A tryptophan in a loop, with a helical leucine nearby, marks the site that this nanobody addresses on its target, a bacterial 4Fe-4S ferredoxin.

Target: MSEPEEKRSAPKGASVSRRTFALGAVGACAVVGLGGVKYLPSQTLCRPPGGQDEEQLVAGCVHCEKCREVCPHNAIAPAHIEQGILNARTPRMNFKSGWCDFCENEPGGPKCIAVCPTHALTEVDPTAVIIGIAELNRDWCLAAKGMGCHECVDVCTYEALELGYDNVPVVDADACNGCGACELACISLSAGSITTGATDRAIVVKPTEEAGA

Starting nanobody: EVQLVESGGGLVQPGGSLRLSCAASGFTFSNNDFIHWVRRAPGKGEELVARLALTLGSTYYADSVKGRFTISADISKNTAYLQMNSLRVEDTAVYYCAREVVIDDEDDPDVEEFHWGQGTLVTVSS

In silico complex, binder last:
């Protein structure tokens, strides 16, 4: 009788290992689960200035939300668990409710960095930070449908957006820093959900890995 | 109960002016809100007339009304406005106020909801 014990886990053995589940689950989760989650794909998120080092941010964040409370433009929200277990409750940008001006008029730099108790948001040059890159979906863009929209172009103060030859906005990825004003100003969802069936704003800021930068 | 009540519509001659009001109750306008004016003309679909993004202070206007209409809000009175000047016959429509709010619930991330008023009729005719 051969015994190929390669998969001798207790796969159906929840009842067999109830007490062992408590003790063994702690040990197994600590070694395999946490290490495995670190290597599993998780959603890449736009982070506040100083959060661009993901390992530093996730390791140092104590989920206090002080960065969200001090943001003058309400651009910071906690990440949800479906965006990744390690990401949960860490700060992310929410450009549907606010935008980031990099606190350019603050002599001490970004308020979110200054208030971070663990320095999980680290000191950075706010003029060099890239939060993400704006991406336009032409299928949902009102300008691409001939409606004359240029709201995202009008609000961009970094000259990263201009109307192309066909009057559709074009993003200059080299000039964009991901401030989010364009996503906040986009009307395609409000106008498009009524008339075109759009399910998101036509221009959104993507983190550099997701945007294919 | 969240409500938006439009007022200020009526009959006006071409070239005239009206100011529409949108009074909110059951909630208070905040800098996180977006305010819209949408119109539906006879025999036509809905048209976004104006949008105010309070946090940016930015405004959008349809090309058909740009330079003639002005959207604004007075948070202390919990009321939004649409000032309509140089009215034309083609501005005849039912005008609706709408509030866009982003709900970031722990279970429902970044859901955008729209709350609509019942509308006010504007008729432009001689």
């Amino acid at each position: 009788m051969s015994e190929p014990e390669e998969k001798r886990s207790a796969p159906k053995g929840a009842s067999v290992s109830r007490r062992t589940f408590a003790l063994g689950a702690v040990g197994a989760c600590a070694v395999v689960g946490l290490g495995g989650v670190k290597y599993l794909p998780s959603q890449t998120l736009c982070r506040p200035p100083g959060g661009q080092d993901e390992e530093q941010l996730v390791a140092g964040c104590v989920h206090c939300e002080k960065c969200r409370e001090v943001c003058p433009h309400n651009a910071i929200a906690p990440a949800h668990i479906e965006q990744g277990i390690l990401n949960a409750r860490t700060p992310r940008m929410n450009f549907k409710s606010g935008w980031c001006d990099f606190c350019e008029n603050e002599p001490g730099g970004p308020k979110c960095i200054a208030v971070c108790p663990t320095h999980a948001l680290t000191e950075v040059d706010p003029t060099a930070v890239i939060i993400g890159i704006a991406e336009l979906n032409r299928d949902w863009c009102l300008a691409a449908k001939g409606m004359g929209c240029h709201e995202c172009v009008d609000v961009c103060t970094y000259e990263a957006l201009e109307l192309g030859y066909d009057n559709v906005p074009v993003v200059d990825a080299d000039a964009c820093n991901g401030c989010g004003a364009c996503e906040l100003a986009c009307i395609s969802l409000s106008a498009g959900s009524i008339t075109t069936g759009a399910t998101d704003r036509a221009i959104v800021v993507k983190p550099t890995e997701e945007a294919g930068a | 109960e969240v409500q938006l009540v439009e007022s200020g519509g009526g009959l006006v001659q071409p070239g005239g002016s009206l100011r529409l009001s949108c009074a909110a109750s059951g909630f208070t306008f905040s800098n996180n809100d977006f305010i819209h004016w949408v119109r539906r003309a006879p025999g036509k679909g809905e048209e976004l007339v104006a949008r105010l993004a309070l946090t940016l202070g930015s405004t959008y206007y349809a090309d058909s009304v740009k330079g003639r209409f002005t959207i604004s809000a007075d948070i202390s009175k919990n009321t939004a406005y649409l000032q309509m000047n140089s009215l034309r016959v083609e501005d005849t429509a039912v005008y609706y106020c709408a509030r866009e709010v982003v709900i970031d619930d722990e279970d429902d991330p970044d859901v955008e909801e729209f709350h609509w008023g019942q509308g006010t009729l504007v008729t432009v005719s001689s």

Residues are numbered sequentially along each chain, not by an antibody scheme. Nothing here is measured: the structures are computed, and each effect comes from comparing the predicted interfaces. Each step is judged against the baseline, the best design up to that point.

What does A53V, in the binder's CDR2, do to the starting design?

Prediction: Computed binding goes up. The alanine has no steady partner, whereas valine rests against target L184, and the added hydrophobic contact probably helps. Nearby, binder T55 gains hydrogen bonds to target H73 and W99. A53V enters the baseline.

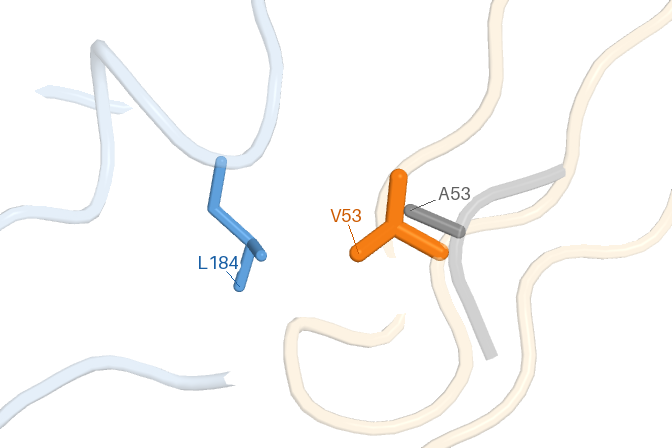
A53V is shown beside target L184, with the old side chain gray, the new one orange and the target blue. Dashes in these pictures mark polar contacts in a single prediction; only those that persist from model to model count as bonds in the text.

How does E106H in CDR3 fare?

Prediction: The substitution is expected to be neutral. Glutamate only grazes target H80, while histidine lies against target P78 and hydrogen-bonds to E65 and, through its backbone, H80. Binder D104 and P109 lose their contacts with H80, which may cancel the gain. The baseline keeps E106.

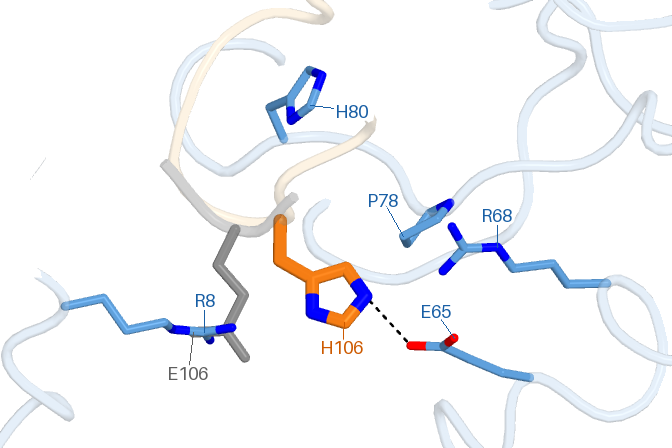
E106H is shown with target E65, R68, P78 and H80, the old binder laid onto the new pose.

What follows from P109D, further along CDR3?

Prediction: It is predicted to be beneficial. Proline leans on target H80 and aspartate hardly reaches it, so the contacts do not explain the improvement. P109D is carried forward.

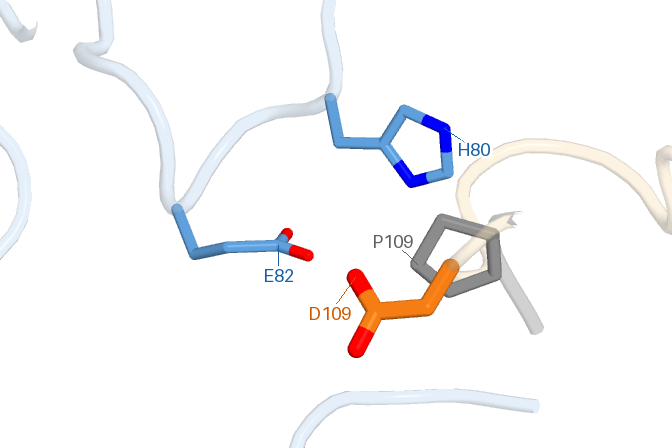
P109D is shown near target H80 and E82.

What happens when L56P puts a proline in CDR2?

Prediction: Computed binding falls sharply. Leucine fits against a hydrophobic patch of target W99, A181 and L184, and with proline the complex cannot be placed reliably. Lost nonpolar contact is a likely cause, perhaps with backbone strain. L56 stays.

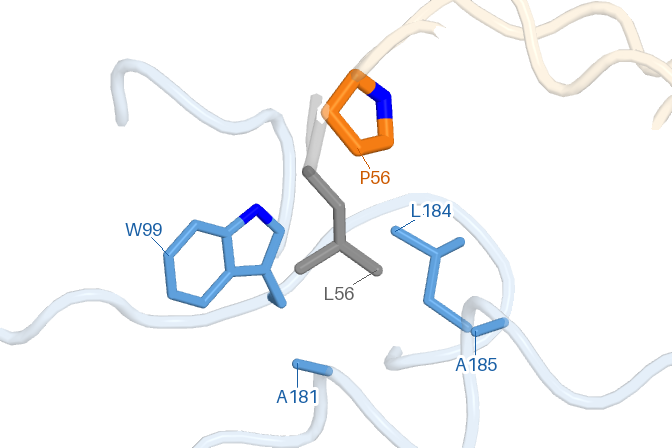
L56P is shown with target W99, A181, L184 and A185.

And with an acid at that position, L56E?

Prediction: This is predicted to be very harmful. No trustworthy binding arrangement emerges, plausibly because a carboxylate is costly to bury against the patch that leucine covers. The baseline is unchanged.

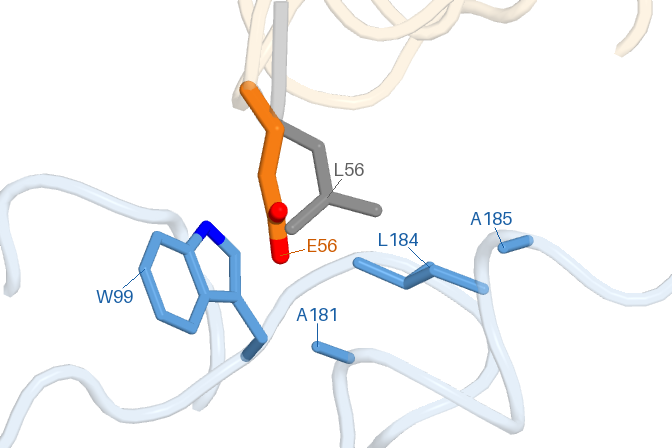
L56E is laid onto the earlier design's pose, beside target W99, A181, L184 and A185.

What comes of adding a hydroxyl in CDR1 with F34Y?

Prediction: It is predicted to weaken binding greatly. Phenylalanine contacts target L184. Tyrosine keeps that contact, meets target K96, and hydrogen-bonds to the K96 backbone and to R201. However, binder R51 shifts its backbone partner from target L184 to A185, and binder T55 loses its backbone bond to target W99. The larger side chain may crowd its neighbors, and it is not kept.

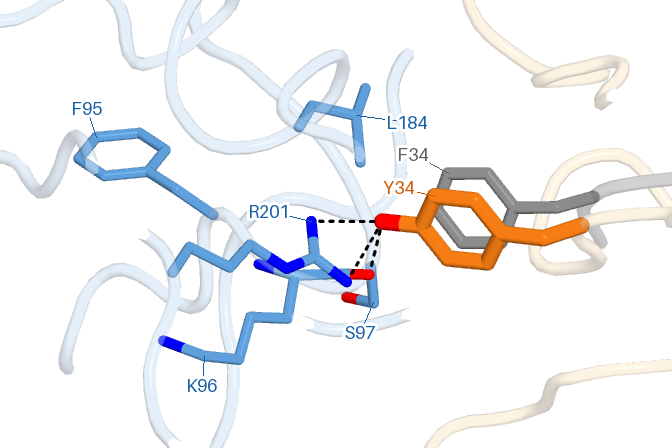
F34Y is shown among target F95, K96, S97, L184 and R201.

How does T59Y in CDR2 compare with the baseline?

Prediction: Computed binding goes down. Both side chains merely skim target E151, so the ring finds no new partner, and the contacts offer no clear reason for the decline. T59 remains.

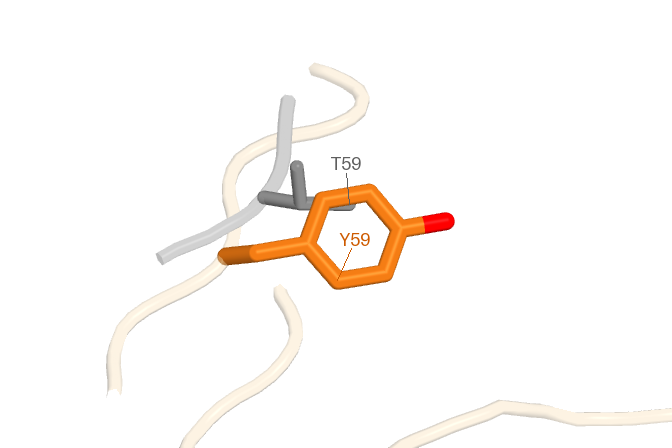
T59Y is shown with no target residue close enough to be drawn.

What is the effect of D110V in CDR3?

Prediction: The step is predicted to be deleterious. Aspartate forms a salt bridge with target R92 and a hydrogen bond to N94. Valine can make neither and only brushes them, which probably accounts for the loss. The baseline retains D110.

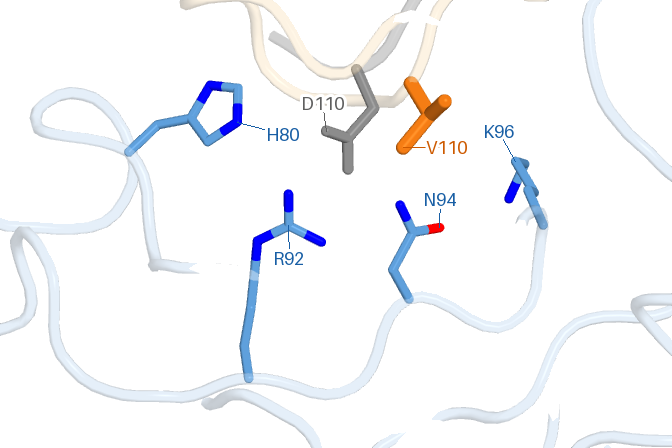
D110V is shown with target H80, R92, N94 and K96.

What does lengthening a CDR2 side chain with S58M do?

Prediction: A large drop in computed binding follows. Serine sits just within reach of target V155, while the methionine variant has no dependable placement on the target. There may be too little room for it, though the contacts cannot confirm this. S58 stays.

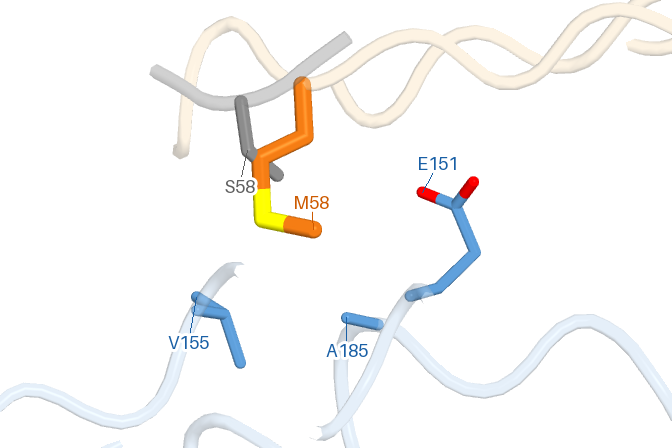
S58M is shown near target E151, V155 and A185.

What about a positive charge in CDR2, through L56R?

Prediction: It is predicted to be strongly deleterious. Leucine's fit against target W99, A181 and L184 again gives way to an uncertain complex. With proline, glutamate and arginine faring alike, the simplest inference is that this patch needs leucine's hydrophobic bulk. L56 is retained.

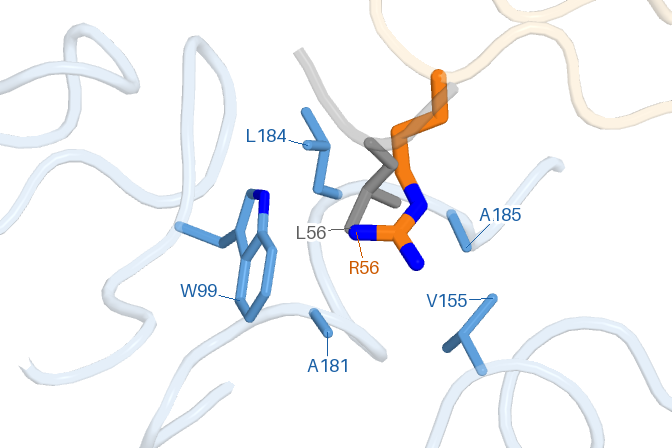
L56R is shown with target W99, V155, A181, L184 and A185.

What happens when D104L and D109H are made together in CDR3?

Prediction: The pair is predicted to strengthen binding. In the baseline, both aspartates scarcely meet the target. Binder L104 now nestles against target R68, A77 and P78, and binder H109 lies on target H80 while hydrogen-bonding to E82. Binder D108 also gains contacts with target P78 and R92, although the salt bridge from binder E100 to target R201 is lost. A closer fit of the loop seems to outweigh the losses, but neither substitution can be credited alone. Both join the baseline.

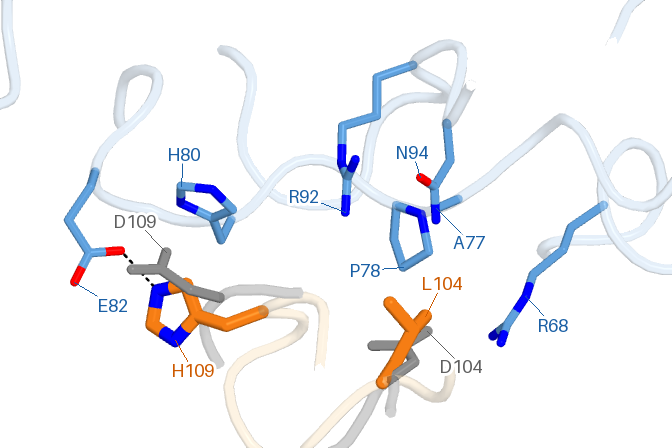
D104L and D109H are shown with target R68, A77, P78, H80 and E82.

How does exchanging rings in CDR3 with H109F turn out?

Prediction: It is expected to be harmful. Phenylalanine still contacts target H80 and E82 but cannot supply histidine's hydrogen bond to E82. A preference for polar side chains here would also fit aspartate's advantage over proline. H109 stays.

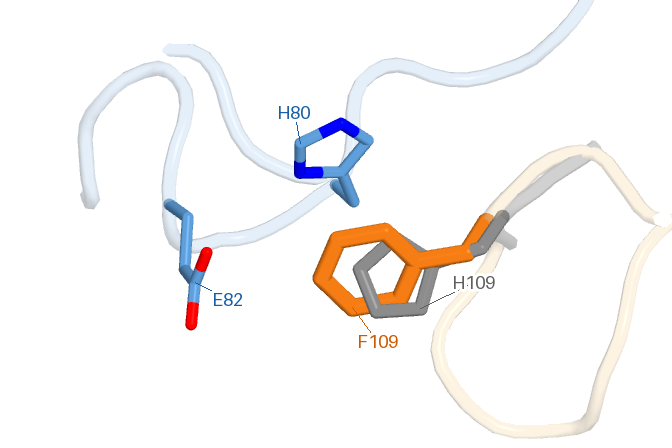
H109F is shown beside target H80 and E82.

What does F34M in CDR1 bring?

Prediction: Computed binding rises. Methionine touches target K96 and L184 only lightly, where phenylalanine presses on L184, and the salt bridge between binder E100 and target R201 returns. Taken with the tyrosine result, this suggests that a slimmer, flexible side chain lets its neighbors settle better. F34M is carried forward.

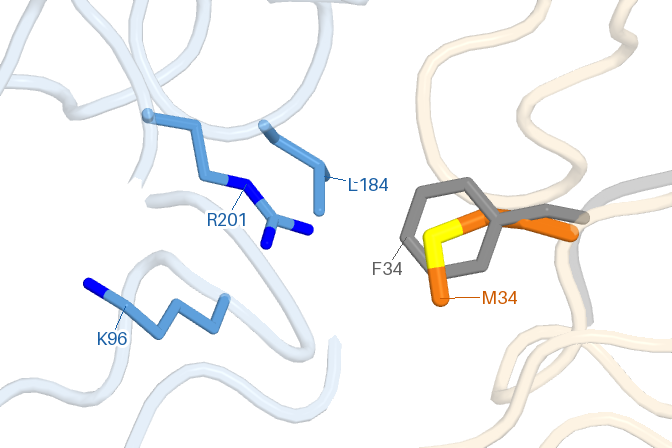
F34M is shown with target K96, L184 and R201.

What results from shortening a CDR3 acid with E112D?

Prediction: The change is predicted to be harmless, with no clear gain. Either acid forms a salt bridge with target R201, so charge appears to matter more than length. The baseline keeps E112.

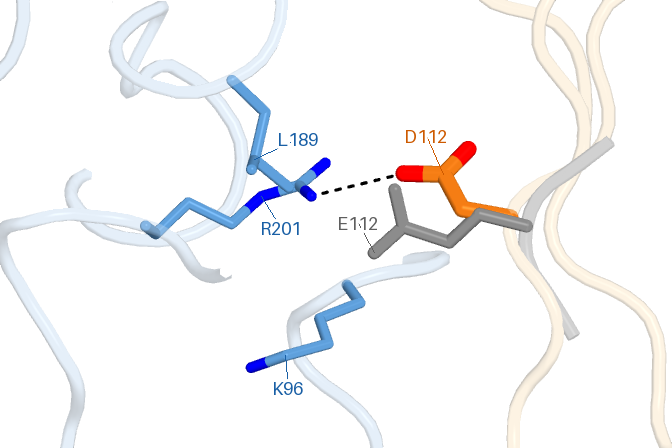
E112D is shown near target K96, L189 and R201.

How does R51L in CDR2 affect the design?

Prediction: It is predicted to weaken binding severely. Arginine hydrogen-bonds to the backbone of target L184, despite lying near the like charge of target R201. Leucine trades that bond for contact with target I187, and binder N32 loses its hold on target N74. The backbone bond seems worth more than relief from the repulsion. R51 stays.

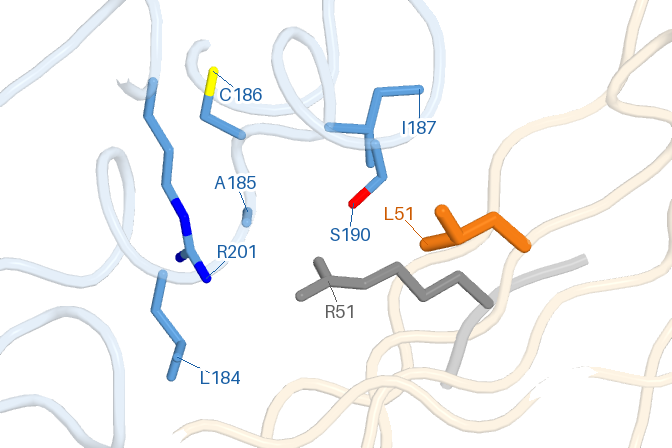
R51L is shown with target L184, A185, C186, I187, S190 and R201.

The best design overall differs from the start by F34M, A53V, D104L and P109H. Its predicted binding is far better than the start's, and its interface is modelled with confidence.

Best design: EVQLVESGGGLVQPGGSLRLSCAASGFTFSNNDMIHWVRRAPGKGEELVARLVLTLGSTYYADSVKGRFTISADISKNTAYLQMNSLRVEDTAVYYCAREVVILDEDDHDVEEFHWGQGTLVTVSS

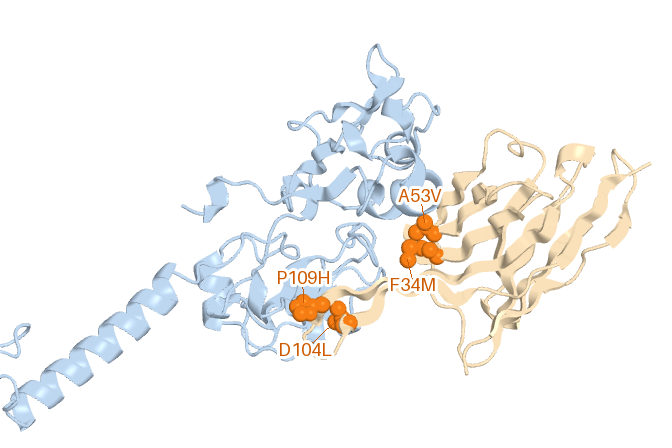
The whole final complex is shown with the target pale blue, the binder pale orange and the side chains that differ from the start as orange spheres.

The predictions favor a binder that covers target W99, A181, L184 and A185 with aliphatic side chains, above all leucine at binder position 56, supported by valine at 53. Around this patch, binder R51 should reach the backbone of target L184, and the best design also has binder T55 bonding to target H73 and W99, and binder N32 to target N74. At binder position 34, methionine is preferred to either aromatic ring tried.

In CDR3, they favor leucine at 104 together with histidine at 109, facing target R68, A77, P78, H80 and E82. They also favor aspartate at binder 110 for target R92 and N94, and accept either acid at 112 for target R201. The binder changes to avoid are charge or proline at 56, the bulkier replacements tried at 34, 58 and 59, and nonpolar residues that remove the polar bonds at 51, 109 and 110.